# Antibody Fv designs against an Activator of Hsp90 ATPase homologue

The target was the Activator of Hsp90 ATPase homologue 1/2-like C-terminal domain-containing protein from Actinomycetota.

Target sequence: MSCIKEVLLPVGADDAWEAVTEPEALEEWLADAVELDLREGGSATFVLPDGEERRAIVEEVSPGERWSFWWWTGDAPGSRVTVELAPAIGGTTVRVTEAPVGPWASAAAPLAAPRRTATPGQRPLTIA

Starting Fv, numbered sequentially along each chain: VH: QVQLQESGPGLVKPSETLSLTCTVSGYSNTTKIYDNWIRQPFGKGLEWMGYIYLQGFTQFNPSLKNRVTISRDTSKNQFSLKLSSVTAADTAVYYCARLDTALKSEYWGQGTTVTVSS VL: DIQMTQSPSSLSASVGDRVTITCRASQDIDLSLNWYQQKPGKAPKLLIYYNSNLASGVPSRFSGSGSGTDYTFTISSLQPEDIATYFCQQDLYTPWTFGGGTKLEIK

Computed backbone of the complex, before any changes:
């Protein structure tokens, strides 16, 4: 299932980066428990609120800008989660995308600036 | 120059395990690499068998997943296929292929014919 | 599994002709569609990846387009060296699946 969430955090890029990369911060909004080796090829484990454990491998880390990981449970096909930061008036925009993707998608087209996705009622990220 | 070469027995008896190795030369290790096995029975289409990605995330064709294992030895720049309990239906040309999305490149071996016969 | 229905299964054309091959996926594959060329006795060669991107060293007479479930491969002006079988392939969902192929011959 593909999902895109976008929120404006009223903080600078460094604080936003911590909010989306530090295990303790991720435990506030992404999962109940997080273990993470934040480097390309690093392993991660997420325990979700329903008790499901997902294993992950970090794909890309661009500090202050973007990181992505591939996560899965059991033998099921996985999905890519991409977390992107962009400066904005009033703070830092965080965009989180989860989707199944093929190997060439990121190689074929640069990530364009997000189209205006004025979706009323998009849930903001909760940062403790 | 990047080259992939399949190696392994060309003749395998029914019920035994088919084992192939792909050796990659002329290539620096990078991230975002999918190492694949694809087969093509004579005169037929291509069938993806599975891949190994990153540090060892694997996916296999469901039609084969109980019989197929793919592994990687990064120290030798090799990846391998094992297909258990073979039958005549497994007779095909077997290809290894490396997709490198960072370099926007795809490399194939020349293929090796495996015949399953008594 | 996503079935890839490729048509036609064979095609004859003259040098200089515009050649069009189509591929239909059984569900939306969101541009994750590649095109391969395979000459007799050789491994497949990637020509086009992610719908419309030319692989390195591939002549500009080859192109791809489409969206959703419907994709098209075009050779703008057929050359003698383009005799081959052409396959589409989706790589959005595993198992990755190929079309049945189009055998292209010169009249």
């Amino acid at each position: 299932m593909s999902c895109i969430k976008e929120v404006l955090l009223p903080v600078g890029a460094d604080d936003a980066w911590e909010a989306v990369t530090e295990p303790e911060a991720l435990e506030e909004w992404l999962a109940d428990a997080v273990e993470l080796d934040l480097r390309e090829g690093g392993s991660a484990t997420f325990v979700l609120p329903d008790g499901e454990e997902r294993r992950a491998i970090v794909e890309e880390v661009s500090p202050g800008e973007r990181w992505s990981f591939w996560w899965w449970t059991g033998d099921a096909p996985g999905s890519r989660v991409t977390v992107e930061l962009a400066p904005a008036i009033g703070g830092t925009t965080v965009r989180v995308t989860e989707a199944p993707v093929g190997p060439w998608a990121s190689a074929a087209a640069p990530l364009a600036a997000p189209r205006r996705t004025a979706t009323p009622g998009q849930r903001p990220l909760t940062i403790a | 120059q990047v080259q992939l070469q399949e190696s392994g027995p060309g003749l395998v008896k029914p019920s035994e395990t088919l084992s192939l190795t792909c050796t990659v030369s002329g290539y620096s290790n990078t991230t975002k690499i999918y190492d694949n096995w694809i087969r093509q029975p004579f005169g037929k289409g291509l069938e993806w068998m599975g891949y190994i990605y990153l540090q060892g995330f694997t996916q296999f064709n469901p039609s084969l997943k109980n019989r197929v294992t793919i592994s990687r030895d990064t120290s030798k720049n090799q990846f391998s296929l094992k297909l258990s309990s073979v039958t005549a239906a497994d007779t095909a040309v077997y290809y290894c292929a490396r997709l490198d999305t960072a370099l926007k490149s795809e490399y194939w071996g020349q293929g090796t014919t495996v015949t399953v016969s008594s | 599994d996503i079935q890839m229905t490729q048509s036609p299964s064979s095609l004859s054309a003259s040098v200089g002709d515009r050649v069009t091959i189509t591929c239909r996926a059984s569900q939306d594959i969101d541009l994750s569609l590649n095109w391969y060329q395979q000459k007799p006795g050789k491994a497949p060669k990637l020509l086009i990846y992610y719908n419309s991107n030319l692989a390195s060293g591939v002549p500009s007479r080859f192109s791809g387009s489409g969206s959703g479930t419907d994709y098209t491969f075009t050779i703008s002006s057929l050359q003698p060296e383009d005799i081959a079988t052409y396959f589409c392939q989706q790589d959005l969902y595993t198992p990755w699946t190929f079309g049945g192929g189009t055998k292209l011959e010169i009249k």

All structures and outcomes below were computational predictions, not laboratory measurements.

## 1. Heavy-chain Y53S and L99V, light-chain S32D

Heavy-chain Tyr53 hydrogen-bonded to target Glu59, heavy-chain Leu99 rested on target Trp104, and light-chain Ser32 grazed target Gly102. Replacing all three reduced predicted binding. The pose shifted: the new serine bonded to target Asp75 and the aspartate to the Gly102 backbone, while the valine retained Trp104. Neighboring residues lost contact with target Gly41, Ile57 and Trp70, which the new bonds apparently did not offset.

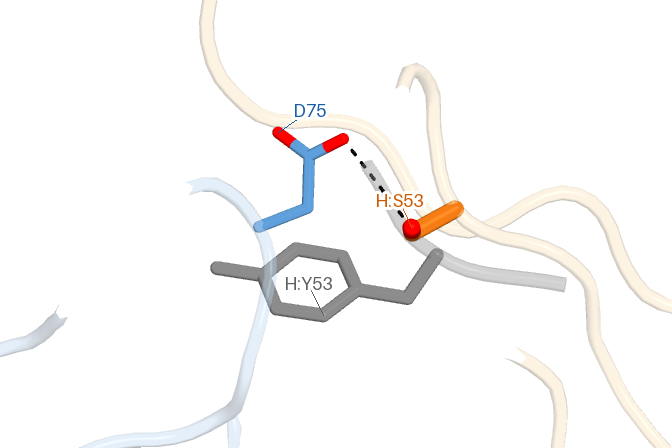
Heavy-chain Y53S near target Asp75, with the old binder laid onto the new pose (old side chain gray, new orange, target blue). The close-ups each come from a single predicted structure, whose polar contacts are dashed; the text goes by what most predictions agree on, which may be fewer bonds.

## 2. Heavy-chain K32R

Heavy-chain Lys32 only brushed target Glu59 and Glu60. The edit was computed to be favorable, and this design became the parent sequence. Arginine hydrogen-bonded to the Glu59 backbone, probably helped by its longer reach and additional donors, while keeping a positive charge beside the acidic patch.

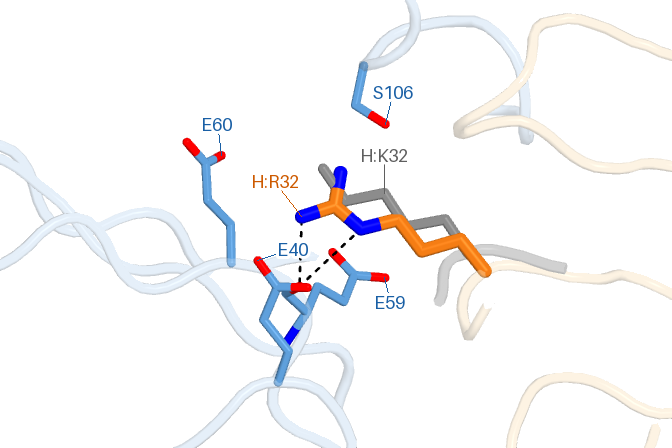
Heavy-chain K32R with target Glu40, Glu59 and Glu60.

## 3. Light-chain N34D and T94I

Light-chain Asn34 and Thr94 lay at the fringes of target Trp104 and Pro77, respectively. Predicted binding was reduced, so the parent sequence stayed. Both replacements remained marginal, and heavy-chain Gln55 lost a hydrogen bond to the target Gly41 backbone. A charge beside tryptophan may have been costly, but the contacts offered no clear explanation.

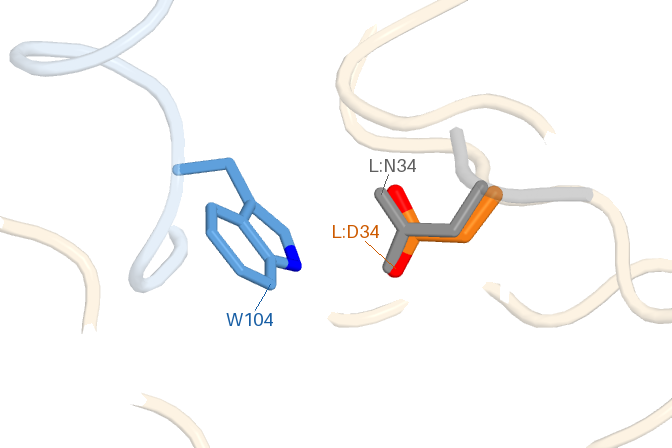
Light-chain N34D beside target Trp104.

## 4. Heavy-chain R32H, light-chain N34H and L92K

These edits replaced heavy-chain Arg32, bonded to target Glu59; light-chain Asn34, near target Trp104; and light-chain Leu92, packed against target Val101. The combination was computed to be strongly unfavorable. Light-chain His34 met Trp104, but heavy-chain Thr101 lost it. Heavy-chain His32 made no hydrogen bond, and light-chain Lys92 only skimmed Val101, plausibly because a charged side chain suited that nonpolar surface poorly.

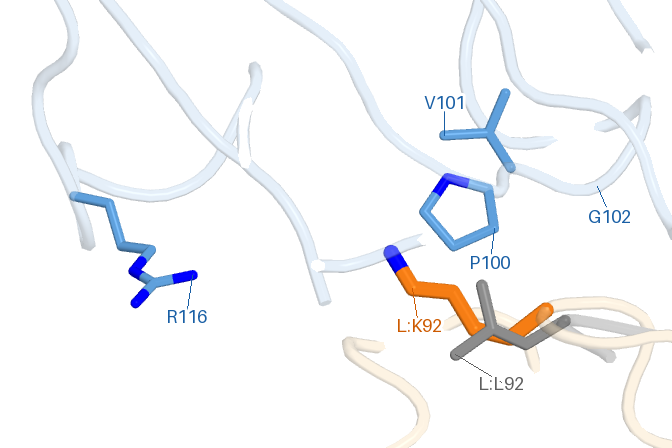
Light-chain L92K with target Pro100, Val101 and Gly102.

## 5. Heavy-chain T31N

In the parent sequence, heavy-chain Thr31 made slight contact with target Glu40. Asparagine left predicted binding essentially unchanged and was not kept. It settled against target Gly41, suggesting that either small polar residue could occupy this edge.

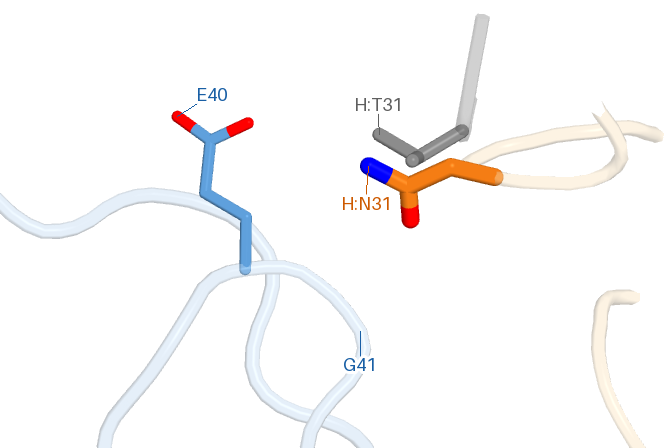
Heavy-chain T31N with target Glu40 and Gly41.

## 6. Heavy-chain L99F and S105V, light-chain D91P

Heavy-chain Leu99 contacted target Pro103 and Trp104, heavy-chain Ser105 grazed Trp104, and light-chain Asp91 lay against Pro103. With all three edited, predicted binding was sharply reduced. No reliable pose emerged. Extra bulk or proline's backbone constraint may have disrupted the seat for this target loop.

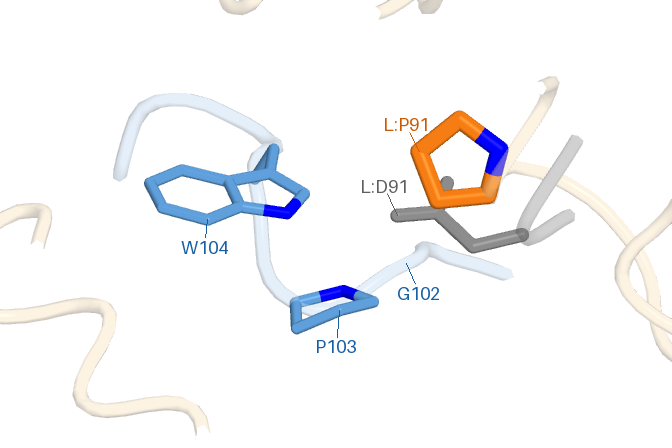
Light-chain D91P with target Gly102, Pro103 and Trp104.

## 7. Light-chain S32P and D91L

Light-chain Ser32 bordered target Gly102, and light-chain Asp91 touched Pro103. This pair was computed to be highly unfavorable. The model could not place the antibody with confidence. Proline might have distorted the first light-chain loop, and leucine removed a polar group, but their effects could not be separated.

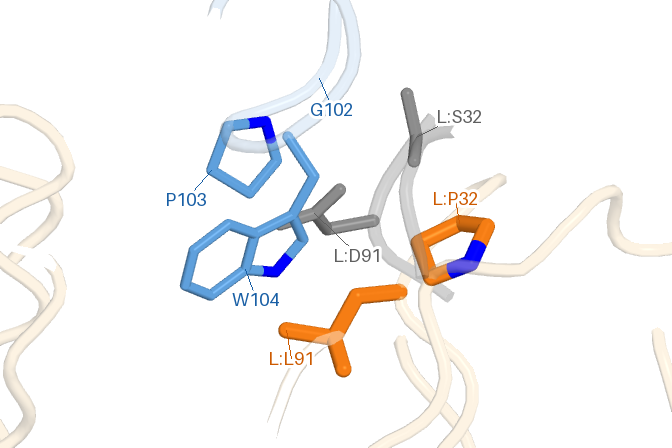
Light-chain D91L and S32P with target Gly102, Pro103 and Trp104.

## 8. Light-chain D91A

Light-chain Asp91, which packed against target Pro103, was edited alone. Predicted binding was reduced. Alanine scarcely reached target Gly102 and Pro103. Together with the proline and leucine designs, this suggested that both aspartate's shape and its polarity mattered.

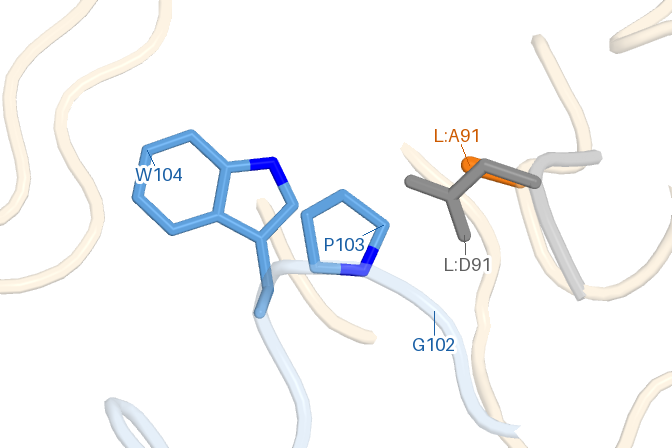
Light-chain D91A with target Gly102, Pro103 and Trp104.

## 9. Heavy-chain R32Y and K104L, light-chain L92F

Heavy-chain Arg32 bonded to target Glu59, heavy-chain Lys104 skirted target Trp104, and light-chain Leu92 covered target Val101. Their replacement greatly reduced predicted binding. The new leucine reached target Ala107, but the tyrosine lost the Glu59 bond and the phenylalanine found no stable contact. Light-chain Tyr93 also left target Pro100. Losses on two sides of the interface probably outweighed the gain.

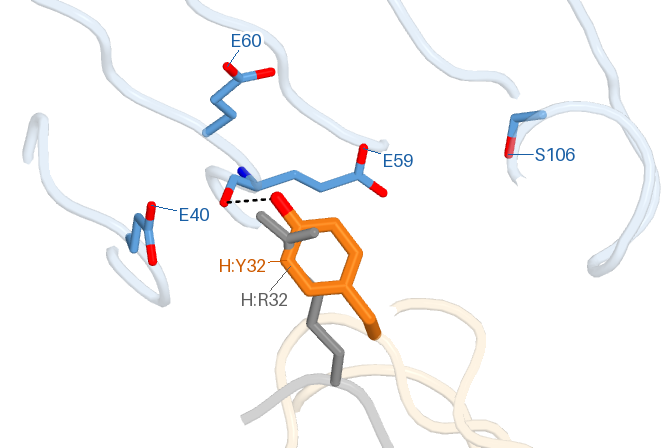
Heavy-chain R32Y with target Glu40, Glu59 and Glu60.

## 10. Heavy-chain Y34K, G56F and L99V

Heavy-chain Tyr34 and Leu99 both met target Pro103, and Leu99 also met Trp104; heavy-chain Gly56 had no consistent contact. The design was computed to be strongly unfavorable. Its pose was uncertain. Thinner nonpolar packing around Pro103, or the loss of glycine's backbone freedom, could have been responsible.

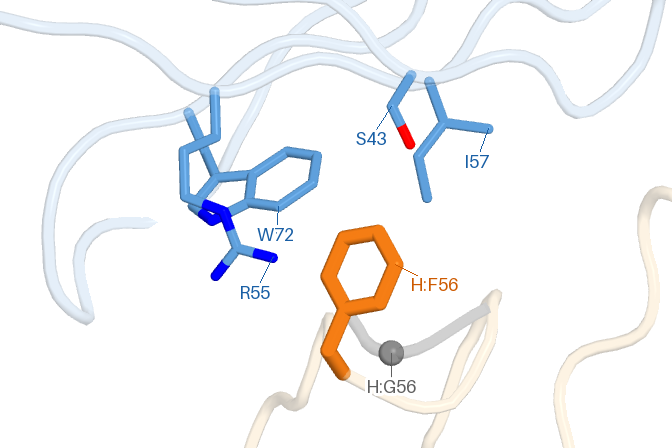
Heavy-chain G56F near target Arg55, Ile57 and Trp72, with the variant laid onto the earlier pose.

## 11. Heavy-chain F57L, K104M and S105L

Heavy-chain Phe57 spanned target Trp70, Trp72 and Pro77, while heavy-chain Lys104 and Ser105 lightly touched target Trp104. These edits were computed to be unfavorable. The methionine packed against Trp104, and heavy-chain Leu57 kept Trp70 and Trp72 but lost Pro77. Heavy-chain Gln55 and Gln59 lost their bonds to the target backbone. An aromatic ring may have filled this patch better.

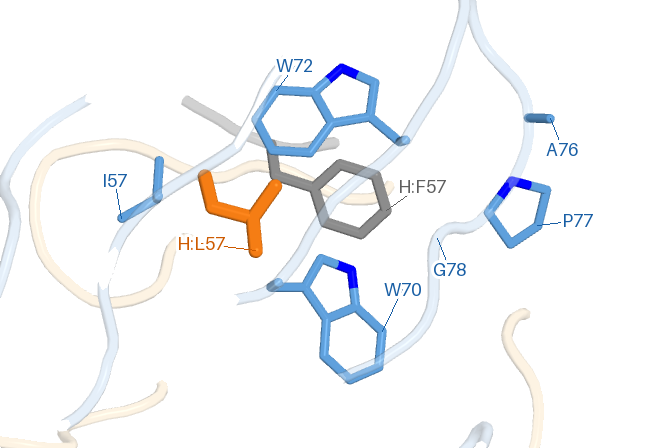
Heavy-chain F57L with target Trp70, Trp72 and Pro77.

## 12. Light-chain Y50I and L92W

Light-chain Tyr50 contacted target Ala105, and light-chain Leu92 contacted target Val101. Predicted binding was markedly reduced by the pair. Both replacements kept those partners, with the isoleucine adding target Trp104 and the tryptophan adding target Met1, so the contacts did not explain the decline.

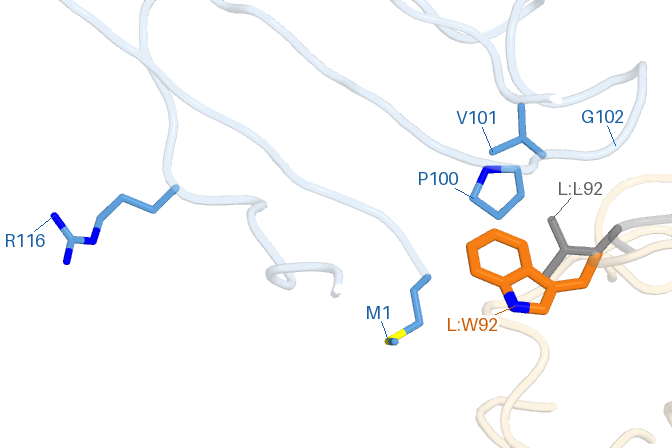
Light-chain L92W with target Met1, Pro100 and Val101.

## 13. Heavy-chain Y34P and Y53F

Heavy-chain Tyr34 lay against target Pro103, and heavy-chain Tyr53 hydrogen-bonded to target Glu59. Editing both was computed to be very unfavorable. No dependable complex was obtained. Phenylalanine lacked the hydroxyl for Glu59 and proline removed an aromatic surface, so two anchors may have weakened together.

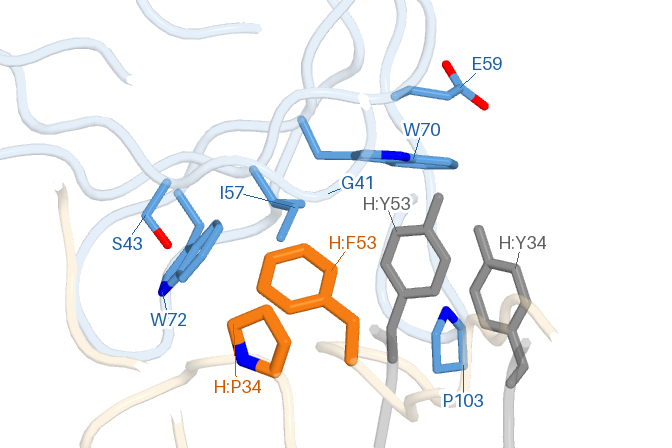
Heavy-chain Y53F and Y34P with target Glu59, Trp70 and Pro103.

## 14. Heavy-chain T31N and Q55G

Heavy-chain Thr31 grazed target Glu40, and heavy-chain Gln55 bonded to the target Gly41 backbone. Predicted binding was improved, making this the parent sequence. The asparagine hydrogen-bonded to Glu40, while the glycine lay loosely near target Arg55 and Ile57. Because T31N alone had been neutral, Q55G probably made the difference, perhaps by relaxing the loop or letting the asparagine engage.

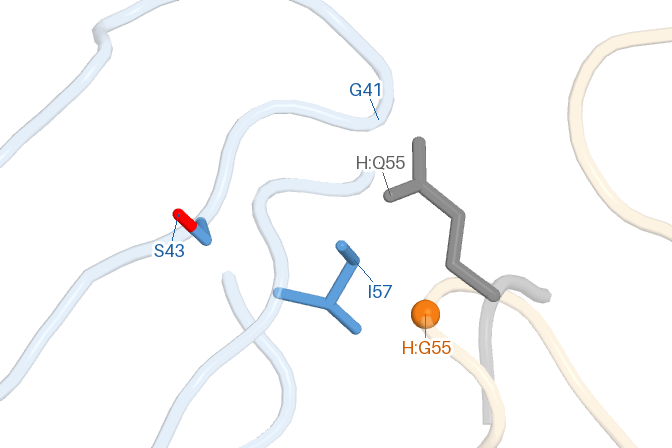
Heavy-chain Q55G with target Gly41, Ser43 and Ile57.

## 15. Heavy-chain T30I and L54M, light-chain Y93W

Heavy-chain Thr30 had no persistent contact, heavy-chain Leu54 met target Ile57, and light-chain Tyr93 met target Pro100. The set was computed to be favorable and was carried forward. Contact partners stayed the same. Flexible methionine may have fitted Ile57 better, or tryptophan may have covered more of Pro100, but no edit was isolated.

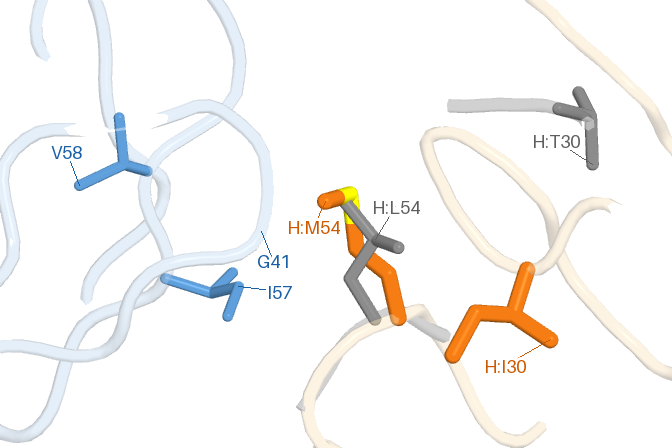
Heavy-chain L54M and T30I with target Gly41, Ile57 and Val58.

## 16. Heavy-chain Y34L, light-chain Y50N and L92F

Heavy-chain Tyr34 contacted target Pro103, light-chain Tyr50 target Trp104 and Ala105, and light-chain Leu92 target Val101. Relative to the parent sequence, predicted binding was severely reduced. The binding geometry was unresolved, possibly because three supports for one target loop changed at once.

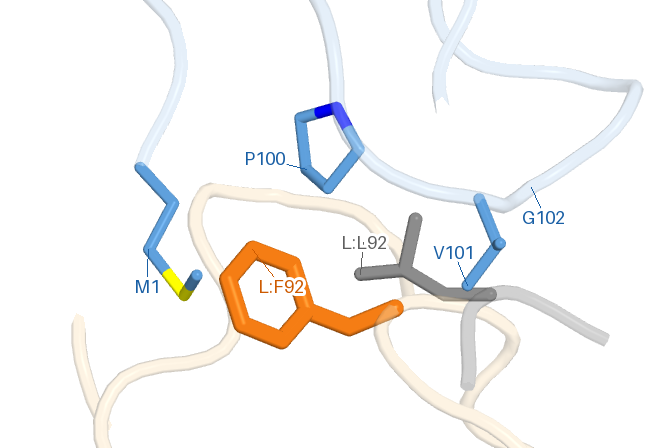
Light-chain L92F with target Pro100, Val101 and Gly102.

## 17. Heavy-chain K104Y, light-chain Y50I

Heavy-chain Lys104 brushed target Trp104, while light-chain Tyr50 packed against it and Ala105. Predicted binding was about unchanged, and the parent sequence was retained. Both new residues rested on Trp104, perhaps balancing the loss of Ala105. This tolerance of Y50I hinted that L92W had been the costlier edit in design 12.

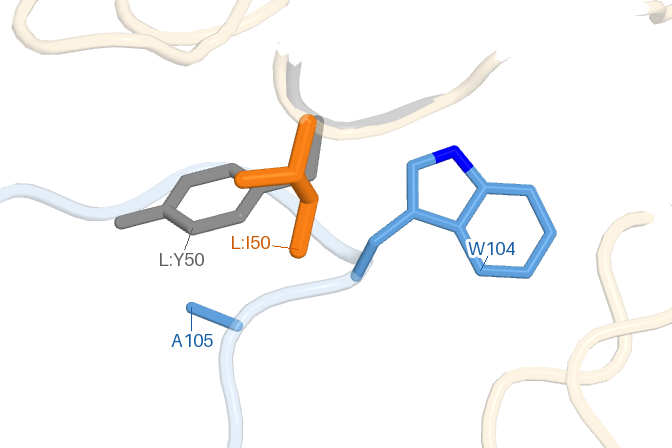
Light-chain Y50I with target Trp104 and Ala105, with the old binder laid onto the new pose.

## Final design and target preferences

Design 15 was the best overall, with a confidently modeled interface and predicted binding greatly improved over the start. It carried heavy-chain T30I, T31N, K32R, L54M and Q55G, and light-chain Y93W.

Final sequence: VH: QVQLQESGPGLVKPSETLSLTCTVSGYSNINRIYDNWIRQPFGKGLEWMGYIYMGGFTQFNPSLKNRVTISRDTSKNQFSLKLSSVTAADTAVYYCARLDTALKSEYWGQGTTVTVSS VL: DIQMTQSPSSLSASVGDRVTITCRASQDIDLSLNWYQQKPGKAPKLLIYYNSNLASGVPSRFSGSGSGTDYTFTISSLQPEDIATYFCQQDLWTPWTFGGGTKLEIK

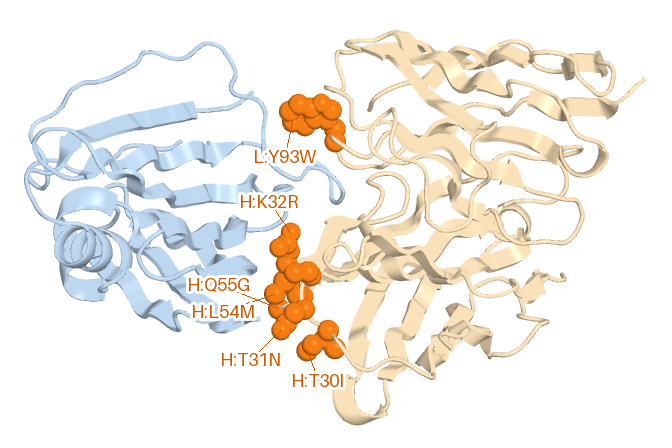
The final complex, with the target pale blue, the binder pale orange and side chains that differ from the start as orange spheres.

The predictions favored enclosing the target's Pro100 to Ala105 loop with aromatic and aliphatic side chains: heavy-chain Tyr34, Leu99 and Thr101, and light-chain Tyr49, Tyr50, Leu92, Trp93 and Trp96. Light-chain Asp91 added a polar fit, packing against target Pro103 and, in the final model, hydrogen-bonding to Trp104.

On the target's strands, they favored nonpolar heavy-chain Met54 at Ile57 and aromatic heavy-chain Phe57 at Trp70 and Trp72, with a glycine between them. Target Glu59 was best served by the heavy-chain Tyr53 hydroxyl and by heavy-chain Arg32, despite that arginine's proximity to target Arg80. Heavy-chain Gln59 supplied bonds to the target backbone at Asp75 and Ala76.

The predictions argued against replacing light-chain Asp91 and, less directly because those edits came in groups, against replacing heavy-chain Arg32, Tyr34, Tyr53 or Leu99, placing charge or an aromatic ring at light-chain position 92, or introducing proline near the target loop.